Side-chain substitutions in an antibody Fv modelled against a bacterial pathogenicity locus protein

The starting design is an antibody Fv whose heavy and light chains both meet the target, a bacterial protein annotated as "pathogenicity locus" and possibly represented here by a single domain. All structures and binding changes come from computer modelling, and none is measured. Residues are numbered sequentially along each chain.

Target: MKMSEQSKKAILKNLQSLTNVGPAIAKKLYLIGIRTPEEAINADPEDLYRRLQEKLGCHVDRCVLYVFRGAKTGRPWPECSDKPKL

Starting design: VH: QVQLVQSGAEVKKPGSSVKVSCKASGGSSSIYPISWVRQAPGQGLEWMGGIIFGFGDTNYAQKFQGRVTITADESTSTAYMELSSLRSEDTAVYYCARNDSEHFLRGGFNVNGLGIWGQGTTVTVSS VL: QSALTQPASVSASPGQSITISCTGTSSDDEDFDDVSWYQQHPGKAPKLLIFDEKPASSGVSHRFSGSKSGNTASLTISGLQAEDEADYYCASDDLTGRVVFGTGTKVTVL

Co-folded model of the target and the binder:
């Protein structure tokens, strides 16, 4: 018999293998139904951010969107902002 | 090393606004959260909101939504907190505080590890 | 909205150990992560002692230690000294990224 608690802890740990993803971000990904790093990478970061705000019912720091972008591309999240133009 | 220096004490009338400044010095990081925390006399700590220096994104405690505005000026390394429609209950010491930017940048991505605090700004609202 | 729950006060004699609890309101489906602990003497700004069960800096006395289990975090002060008489607060982020402080604990050294 598989234990759902053991399974959740293993899933959360595996999600933290993603760039920019610590325990707090892993919990957010889990909350919106992401269960593997591949799912996060294949998802649209804008969609992940929208789903998170819908699930929580409130504004979430926009830097979390940058985290999702960086997780997808393997880049540090500060490099994934809405960039100003020169 | 990093220091946060706040503007001086203020005495305000009910219905007015107050704007407190918080200047960072001694550090070099351009990206870090700044939080505003207040403490009424004899009461506990109350988080009001914060701004991510470098990006300008803000987040506010629901209690203060609509009355508080937090801004930053990156050229002077200064954050501001403005509280409007003041009441006697807003009499408190107002602190700015920040966490270690290295933890924040590495994906810890929370703002509660407030290791650096300003000296506090006493705001008195007298009727 | 709701603060993290702490005992209102704790007292002990010099040399004893005390433990201050900090309990979140979340369900048992997640651990209490990235809890911070602050010490505040009268008229002073809070000082960060513990973050995520570790001393915040090398200047924090080894007499302070943090632990967690489920939705409860604990601060332990061993070898209690007169200067430990202060208010103590825990804090964490909620899922929305907003900071929540504990209700505060007054420590009295008898």
């Amino acid at each position: 018999m598989k234990m759902s608690e053991q399974s959740k802890k293993a899933i959360l740990k595996n999600l933290q293998s993603l760039t920019n993803v610590g325990p707090a971000i892993a919990k957010k990904l889990y909350l919106i139904g992401i269960r593997t790093p591949e799912e996060a990478i294949n998802a649209d970061p804008e969609d992940l951010y929208r789903r998170l705000q819908e699930k929580l019912g409130c504004h979430v720091d926009r830097c979390v969107l940058y985290v999702f972008r960086g997780a997808k591309t393997g880049r540090p999240w500060p490099e994934c902002s809405d960039k100003p133009k020169l | 090393q990093v220091q946060l220096v706040q503007s001086g004490a203020e005495v305000k009338k009910p219905g007015s606004s107050v704007k407190v400044s918080c200047k960072a010095s001694g550090g070099s990081s351009s990206i870090y959260p700044i939080s505003w925390v207040r403490q009424a006399p004899g009461q506990g700590l109350e988080w009001m909101g914060g701004i991510i220096f470098g990006f300008g994104d803000t987040n506010y405690a629901q209690k203060f939504q609509g009355r508080v505005t937090i801004t930053a000026d990156e050229s002077t390394s200064t954050a501001y907190m403005e509280l409007s429609s003041l009441r006697s209950e807003d009499t408190a010491v107002y602190y700015c505080a920040r966490n270690d930017s290295e933890h924040f940048l590495r994906g810890g991505f929370n703002v509660n590890g407030l290791g650096i605090w300003g000296q506090g700004t006493t705001v008195t609202v007298s009727s | 909205q709701s603060a993290l729950t702490q005992p209102a006060s704790v007292s002990a004699s010099p040399g004893q150990s005390i433990t201050i609890s900090c309990t979140g309101t979340s369900s048992d489906d997640e651990d209490f992560d990235d809890v911070s602990w602050y010490q505040q003497h009268p008229g002073k700004a809070p000082k960060l002692l513990i973050f995520d069960e570790k001393p915040a800096s090398s200047g924090v006395s080894h007499r302070f230690s943090g632990s967690k289990s489920g939705n409860t975090a604990s601060l332990t002060i061993s070898g209690l000294q007169a200067e430990d008489e202060a208010d103590y607060y825990c804090a964490s982020d909620d899922l929305t990224g907003r900071v929540v402080f504990g209700t505060g604990t007054k420590v009295t050294v008898l």

The heavy chain covers a largely nonpolar patch. In CDR-H2, heavy-chain F55 rests against target C63, Y66, W77, P78 and S81, while heavy-chain D57 hydrogen-bonds to the backbone of target R62, close to the like charge of target D61. In CDR-H3, heavy-chain F104 meets target W77, and heavy-chain F109 spans target I25, C63, V64, V67 and W77. Light-chain D33 forms a salt bridge with target K27, and light-chain L95 and T96 reach target K28 and C58 respectively. Each variant is compared with the parent, the best design up to that point.

1. Heavy-chain I52, which lies against target C63 in CDR-H2, receives the substitution I52V. Carrying it, the Fv is predicted to be a stronger binder than the starting design, and it becomes the parent. Valine keeps the C63 contact, and backbone hydrogen bonds appear from heavy-chain G108 to target N20 and from light-chain R98 to target H59, although heavy-chain I31 leaves target P78. Removing one carbon may let the surrounding loops settle more closely.

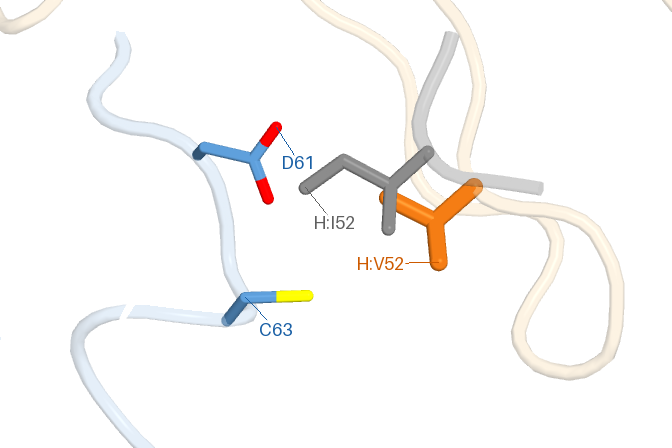
Heavy-chain I52V beside target D61 and C63, with the old side chain in gray, the new one in orange and target residues in blue. These views use one predicted model apiece and draw its polar contacts as dashes; a bond that most other predictions lack is treated as absent in the text.

2. Heavy-chain L105M replaces a CDR-H3 leucine that touches target P78. Bearing this substitution, the binder is expected to bind less strongly, and the parent stands. Methionine reaches both target W77 and P78, but the bond between heavy-chain G108 and target N20 is lost. The longer, more flexible side chain may disturb the loop more than its added contact repays.

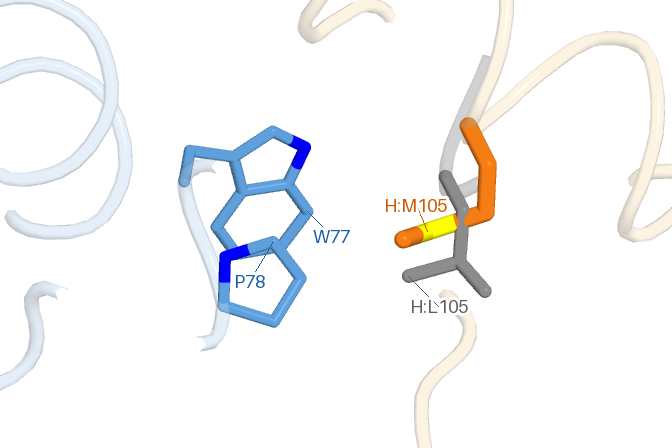
Heavy-chain L105M with target W77 and P78.

3. Heavy-chain L105V shortens the same leucine beside target P78. The binder bearing it engages the target about as tightly as the parent does in the model, so leucine stays. Valine preserves the P78 contact, and its backbone hydrogen-bonds to target W77. A compact, branched side chain seems sufficient here.

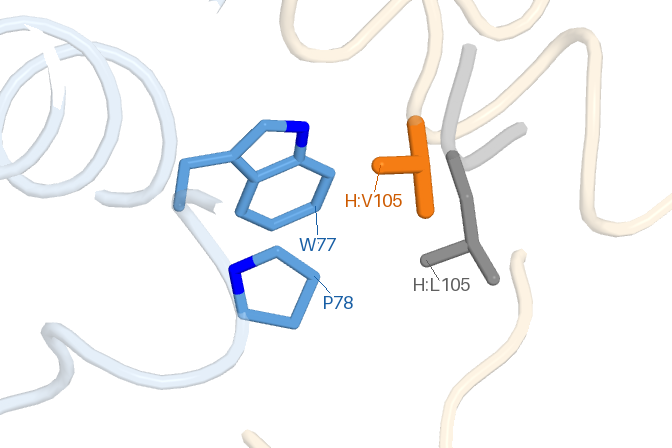
Heavy-chain L105V with target W77 and P78.

4. Heavy-chain G108V and F109T alter adjacent CDR-H3 residues. In the parent, the glycine makes a backbone hydrogen bond with target N20, and the phenylalanine contacts target D61, C63 and W77. Carrying both, the Fv is predicted to be a stronger binder, and it becomes the new parent. Valine grazes W77 without the N20 bond, and threonine retains C63. Light-chain T96 gains a contact with target V60 and a backbone bond with D61, while heavy-chain D57 trades the nearby charge of D61 for that of target D82. Redistributing bulk along the loop may seat the light chain better, but neither substitution can be credited alone.

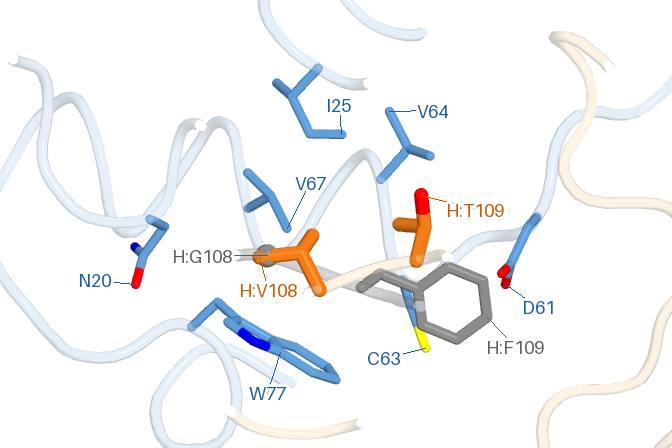
Heavy-chain G108V and F109T with target N20, I25, D61, C63, V64, V67 and W77.

5. Heavy-chain F104L removes an aromatic ring that rests on target W77. Bearing this substitution, the binder is predicted to bind less strongly and is set aside. Leucine finds no lasting contact, and neighboring heavy-chain L105 loses its hold on target W77 and P78. The ring probably anchors this stretch of the loop against the tryptophan.

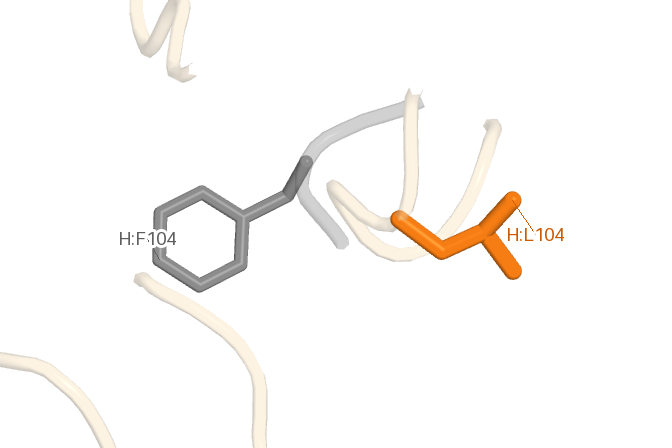
Heavy-chain F104L, with the old binder superimposed on the new pose and no target residue near enough to draw.

6. Light-chain T96A trims a CDR-L3 threonine that contacts target L56, C58 and V60 and shares a backbone hydrogen bond with target D61. The binder bearing it engages the target more tightly in the model, and the substitution is carried forward. Alanine keeps V60 and the D61 bond, and heavy-chain V108 settles against target W77, though light-chain R98 loses its bond to target H59. A methyl group may suit this nonpolar spot because it allows close backbone approach without burying a hydroxyl.

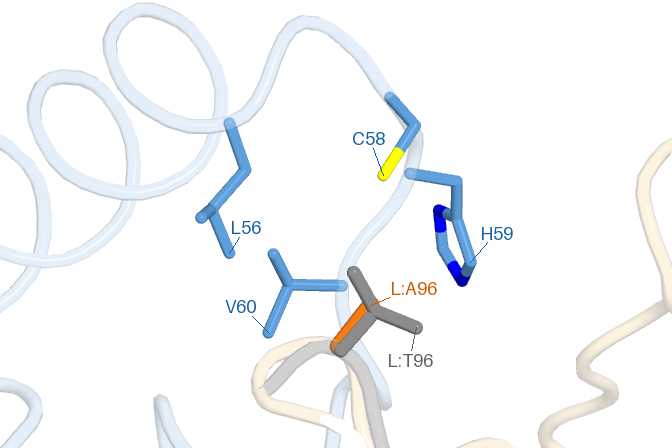
Light-chain T96A with target L56, C58, H59 and V60.

7. Heavy-chain D57T is combined with heavy-chain V111Y. The aspartate touches target R62 and hydrogen-bonds to target Y66 near the like charge of target D82, whereas the valine has no consistent target contact. Carrying the pair, the Fv is predicted to be a weaker binder, and neither is kept. Both new residues hydrogen-bond to target D61, and threonine lies against target R62, C63 and Y66, but light-chain A96 loses target V60 and its own D61 bond. The new partners may displace a more useful interaction, though their separate effects are unknown.

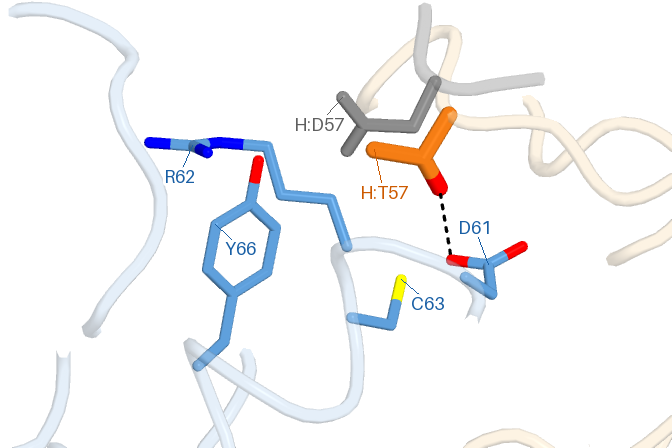
Heavy-chain D57T with target D61, R62, C63 and Y66.

8. Light-chain G97D adds a charge to a CDR-L3 glycine that only brushes target D61. Bearing it, the binder is expected to bind less strongly, leaving the parent in place. The aspartate forms a salt bridge with target K28, but heavy-chain D57 loses its bond to target Y66 and light-chain D33 leaves target A24. The salt bridge may not offset the cost of placing a carboxylate near D61 or of restricting the backbone.

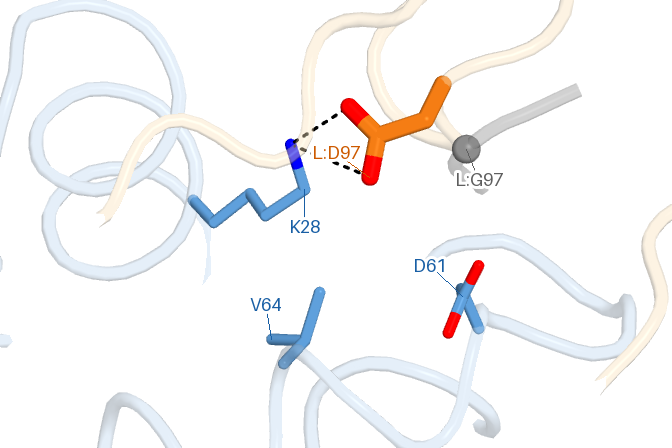
Light-chain G97D with target K28, D61 and V64.

9. Heavy-chain D57T and F104L together replace the aspartate that meets target R62 and Y66 and the ring that meets target W77. The binder bearing both engages the target less tightly in the model and is not retained. Threonine keeps only R62, and leucine again lacks a stable contact. Since F104L is unfavorable alone, it could account for the decline, and the effect of D57T remains unresolved.

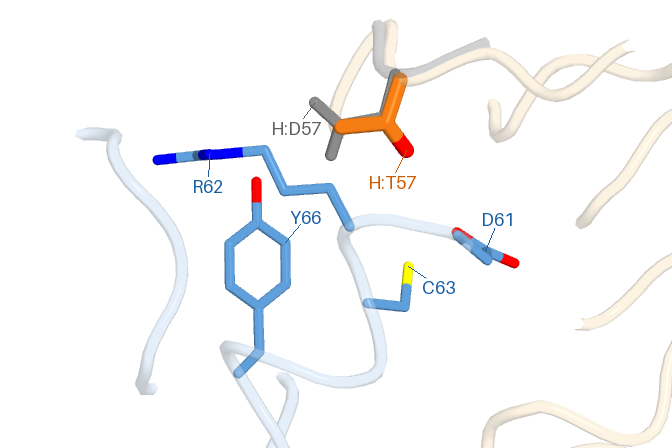
Heavy-chain D57T with target D61, R62, C63 and Y66.

10. Heavy-chain G54D places a side chain on a CDR-H2 glycine that lightly touches target K83. Carrying it, the Fv is predicted to be a much weaker binder than the parent, which stands. The new residue makes a backbone hydrogen bond to K83, but heavy-chain F55 loses target P78, and heavy-chain D57 shifts from target Y66 toward target D61 and R62. Glycine may permit a loop conformation that positions both neighbors.

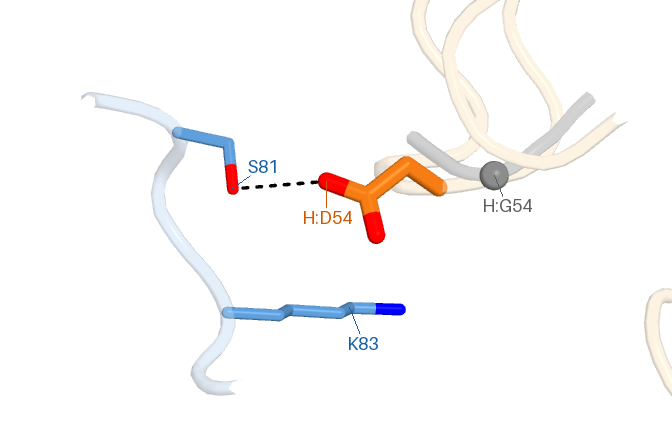
Heavy-chain G54D with target S81 and K83.

11. Heavy-chain T109I replaces a threonine that now only skims target I25, D61 and V64. Bearing this substitution, the binder is predicted to bind with essentially unchanged strength, so threonine stays. Isoleucine reaches target C63, V67 and W77, while heavy-chain V108 loses W77. The two neighbors appear to share one nonpolar surface, so a gain for one may cost the other.

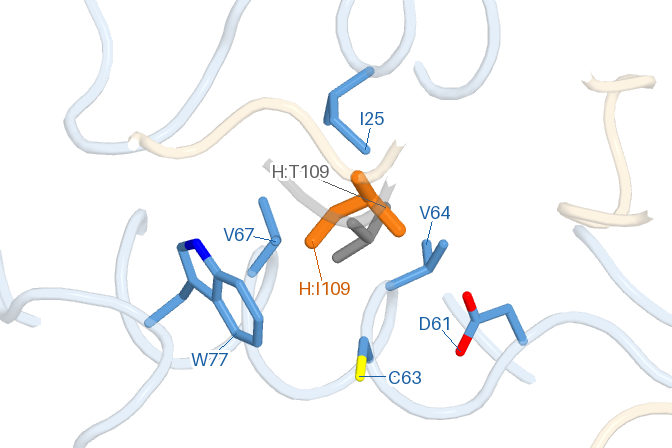
Heavy-chain T109I with target I25, D61, C63, V64, V67 and W77.

12. Heavy-chain G54I and light-chain G97D replace the glycines that graze target K83 and D61 respectively. The binder bearing both engages the target far less tightly in the model and is discarded. Isoleucine makes a backbone bond to K83 and aspartate again pairs with target K28, while heavy-chain F55 and D57 lose target P78 and Y66, as in variant 10. The decline exceeds that of G97D alone, suggesting that heavy-chain position 54 accommodates a nonpolar side chain poorly, just as it does a charged one.

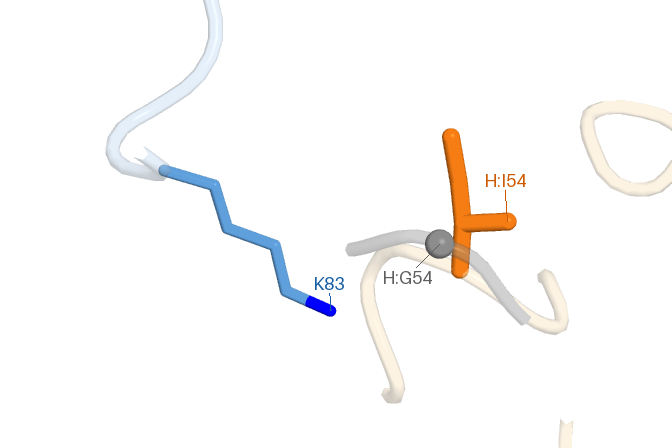
Heavy-chain G54I with target K83.

13. Heavy-chain T58P alters a CDR-H2 residue whose backbone hydrogen-bonds to target H59. Carrying it, the Fv is expected to be a weaker binder, and threonine is retained. Proline makes only glancing contact with H59, and the pose shifts. Heavy-chain I31 gains target W77 and P78, but heavy-chain D57 and light-chain D31 lose their bonds to target Y66 and K27. Proline's rigid ring and missing amide hydrogen probably disrupt the local backbone geometry.

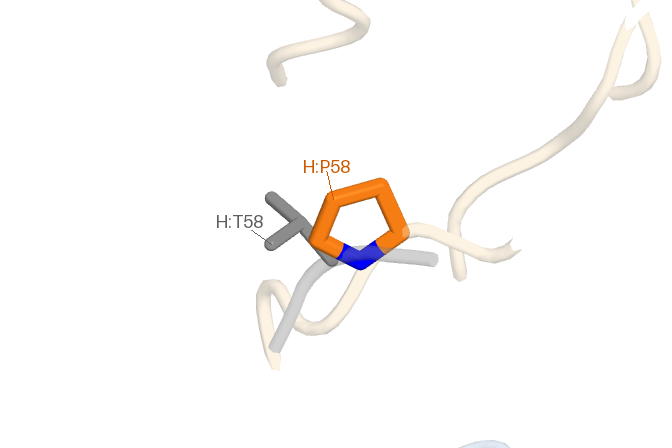
Heavy-chain T58P, with no target residue near enough to draw.

14. Heavy-chain T109F is paired with light-chain A96S. The threonine lies loosely by target I25, D61 and V64, and the alanine contacts target V60 and bonds to the D61 backbone. Bearing both substitutions, the binder is predicted to bind less strongly, and the parent stands. Phenylalanine covers target I25, D61, C63 and V64, but serine loses the backbone bond and only brushes its surroundings, and heavy-chain V108 leaves target W77. Crowding by the ring, the added hydroxyl or both could be responsible.

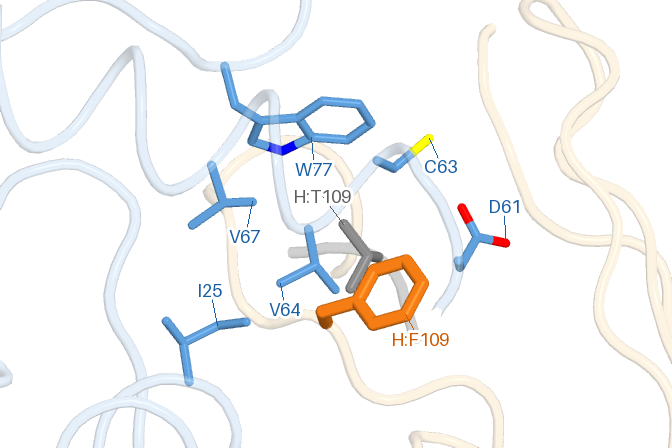
Heavy-chain T109F with target I25, D61, C63, V64, V67 and W77.

15. Light-chain E30Q neutralizes a CDR-L1 glutamate close to the like charge of target E5. The binder bearing it engages the target about as tightly as the parent does in the model and is not adopted. Glutamine makes no persistent contact, and heavy-chain V108 loses target W77. Any repulsion at this edge is probably mild, perhaps screened by solvent.

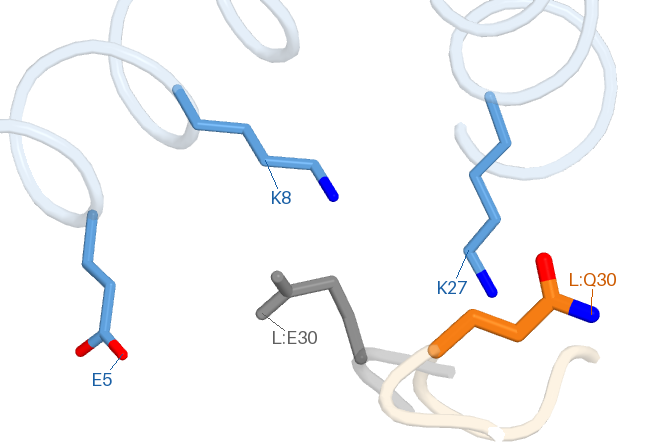
Light-chain E30Q with target E5, K8 and K27.

16. Light-chain L95D changes a CDR-L3 leucine lying against target L56. Carrying it, the Fv is predicted to be a weaker binder, so leucine remains. Aspartate contacts target L31 and L56, and light-chain D33 loses target A24. A carboxylate between two leucines probably gives up water without gaining a polar partner.

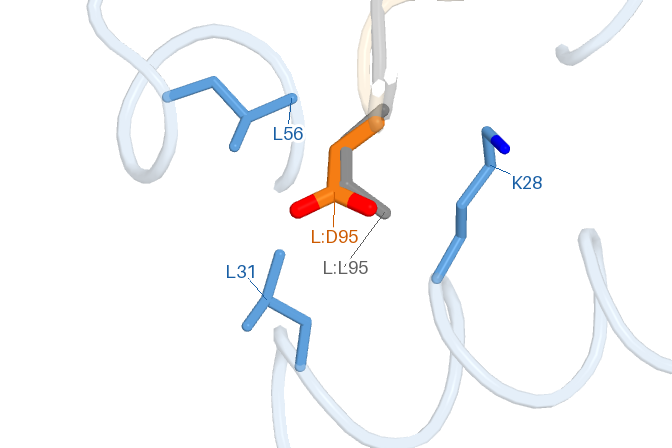
Light-chain L95D with target K28, L31 and L56.

17. Heavy-chain F104Y and T109L modify the ring on target W77 and the threonine loosely adjoining target I25, D61 and V64. Bearing both, the binder is expected to bind with about the same strength, and the parent is kept. Tyrosine preserves the W77 contact, and leucine reaches target C63, V64, V67 and W77. Both appear tolerated, although opposing effects could cancel.

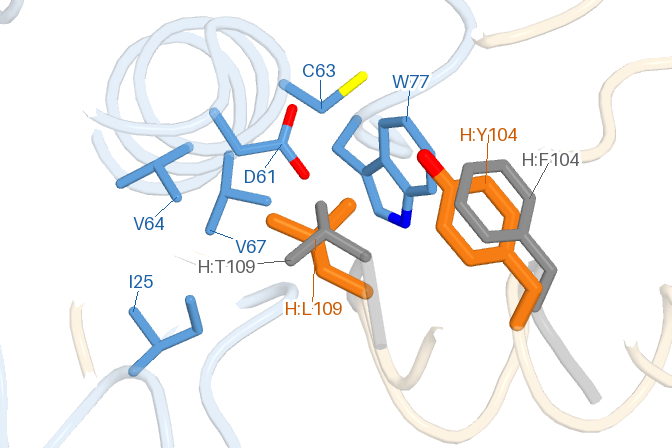
Heavy-chain F104Y and T109L with target I25, D61, C63, V64, V67 and W77.

The best design overall is variant 6, which carries heavy-chain I52V, G108V and F109T with light-chain T96A. It is predicted to bind far more strongly than the starting design, and its interface is modelled with confidence.

Final design: VH: QVQLVQSGAEVKKPGSSVKVSCKASGGSSSIYPISWVRQAPGQGLEWMGGIVFGFGDTNYAQKFQGRVTITADESTSTAYMELSSLRSEDTAVYYCARNDSEHFLRGVTNVNGLGIWGQGTTVTVSS VL: QSALTQPASVSASPGQSITISCTGTSSDDEDFDDVSWYQQHPGKAPKLLIFDEKPASSGVSHRFSGSKSGNTASLTISGLQAEDEADYYCASDDLAGRVVFGTGTKVTVL

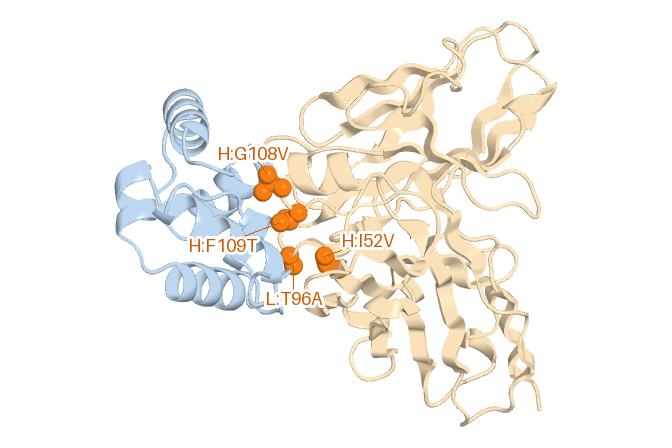
The final complex, with the target in pale blue, the binder in pale orange and side chains that differ from the start as orange spheres.

The predictions favor a binder that encloses target W77 and P78 with aromatic and compact nonpolar side chains. Heavy-chain position 104 appears to need a ring, and position 105 accepts leucine or valine better than methionine. Heavy-chain F55 covers the same patch, while V108 extends toward target I25 and V67. Valine is preferred to isoleucine at heavy-chain position 52, and threonine suffices at 109, where added bulk brings no predicted gain. In the light chain, the predictions favor a nonpolar residue at 95 against target L56 and alanine at 96, with its backbone bonded to target D61. The salt bridge from light-chain D33 to target K27 persists, although, like heavy-chain F55, that residue is never varied.

The changes to avoid, on these predictions, are replacing heavy-chain G54 above all, introducing proline at heavy-chain 58, and placing aspartate at light-chain 95 or 97. Small side chains that preserve the fit of the loops generally fare better here than new contacts that displace existing ones.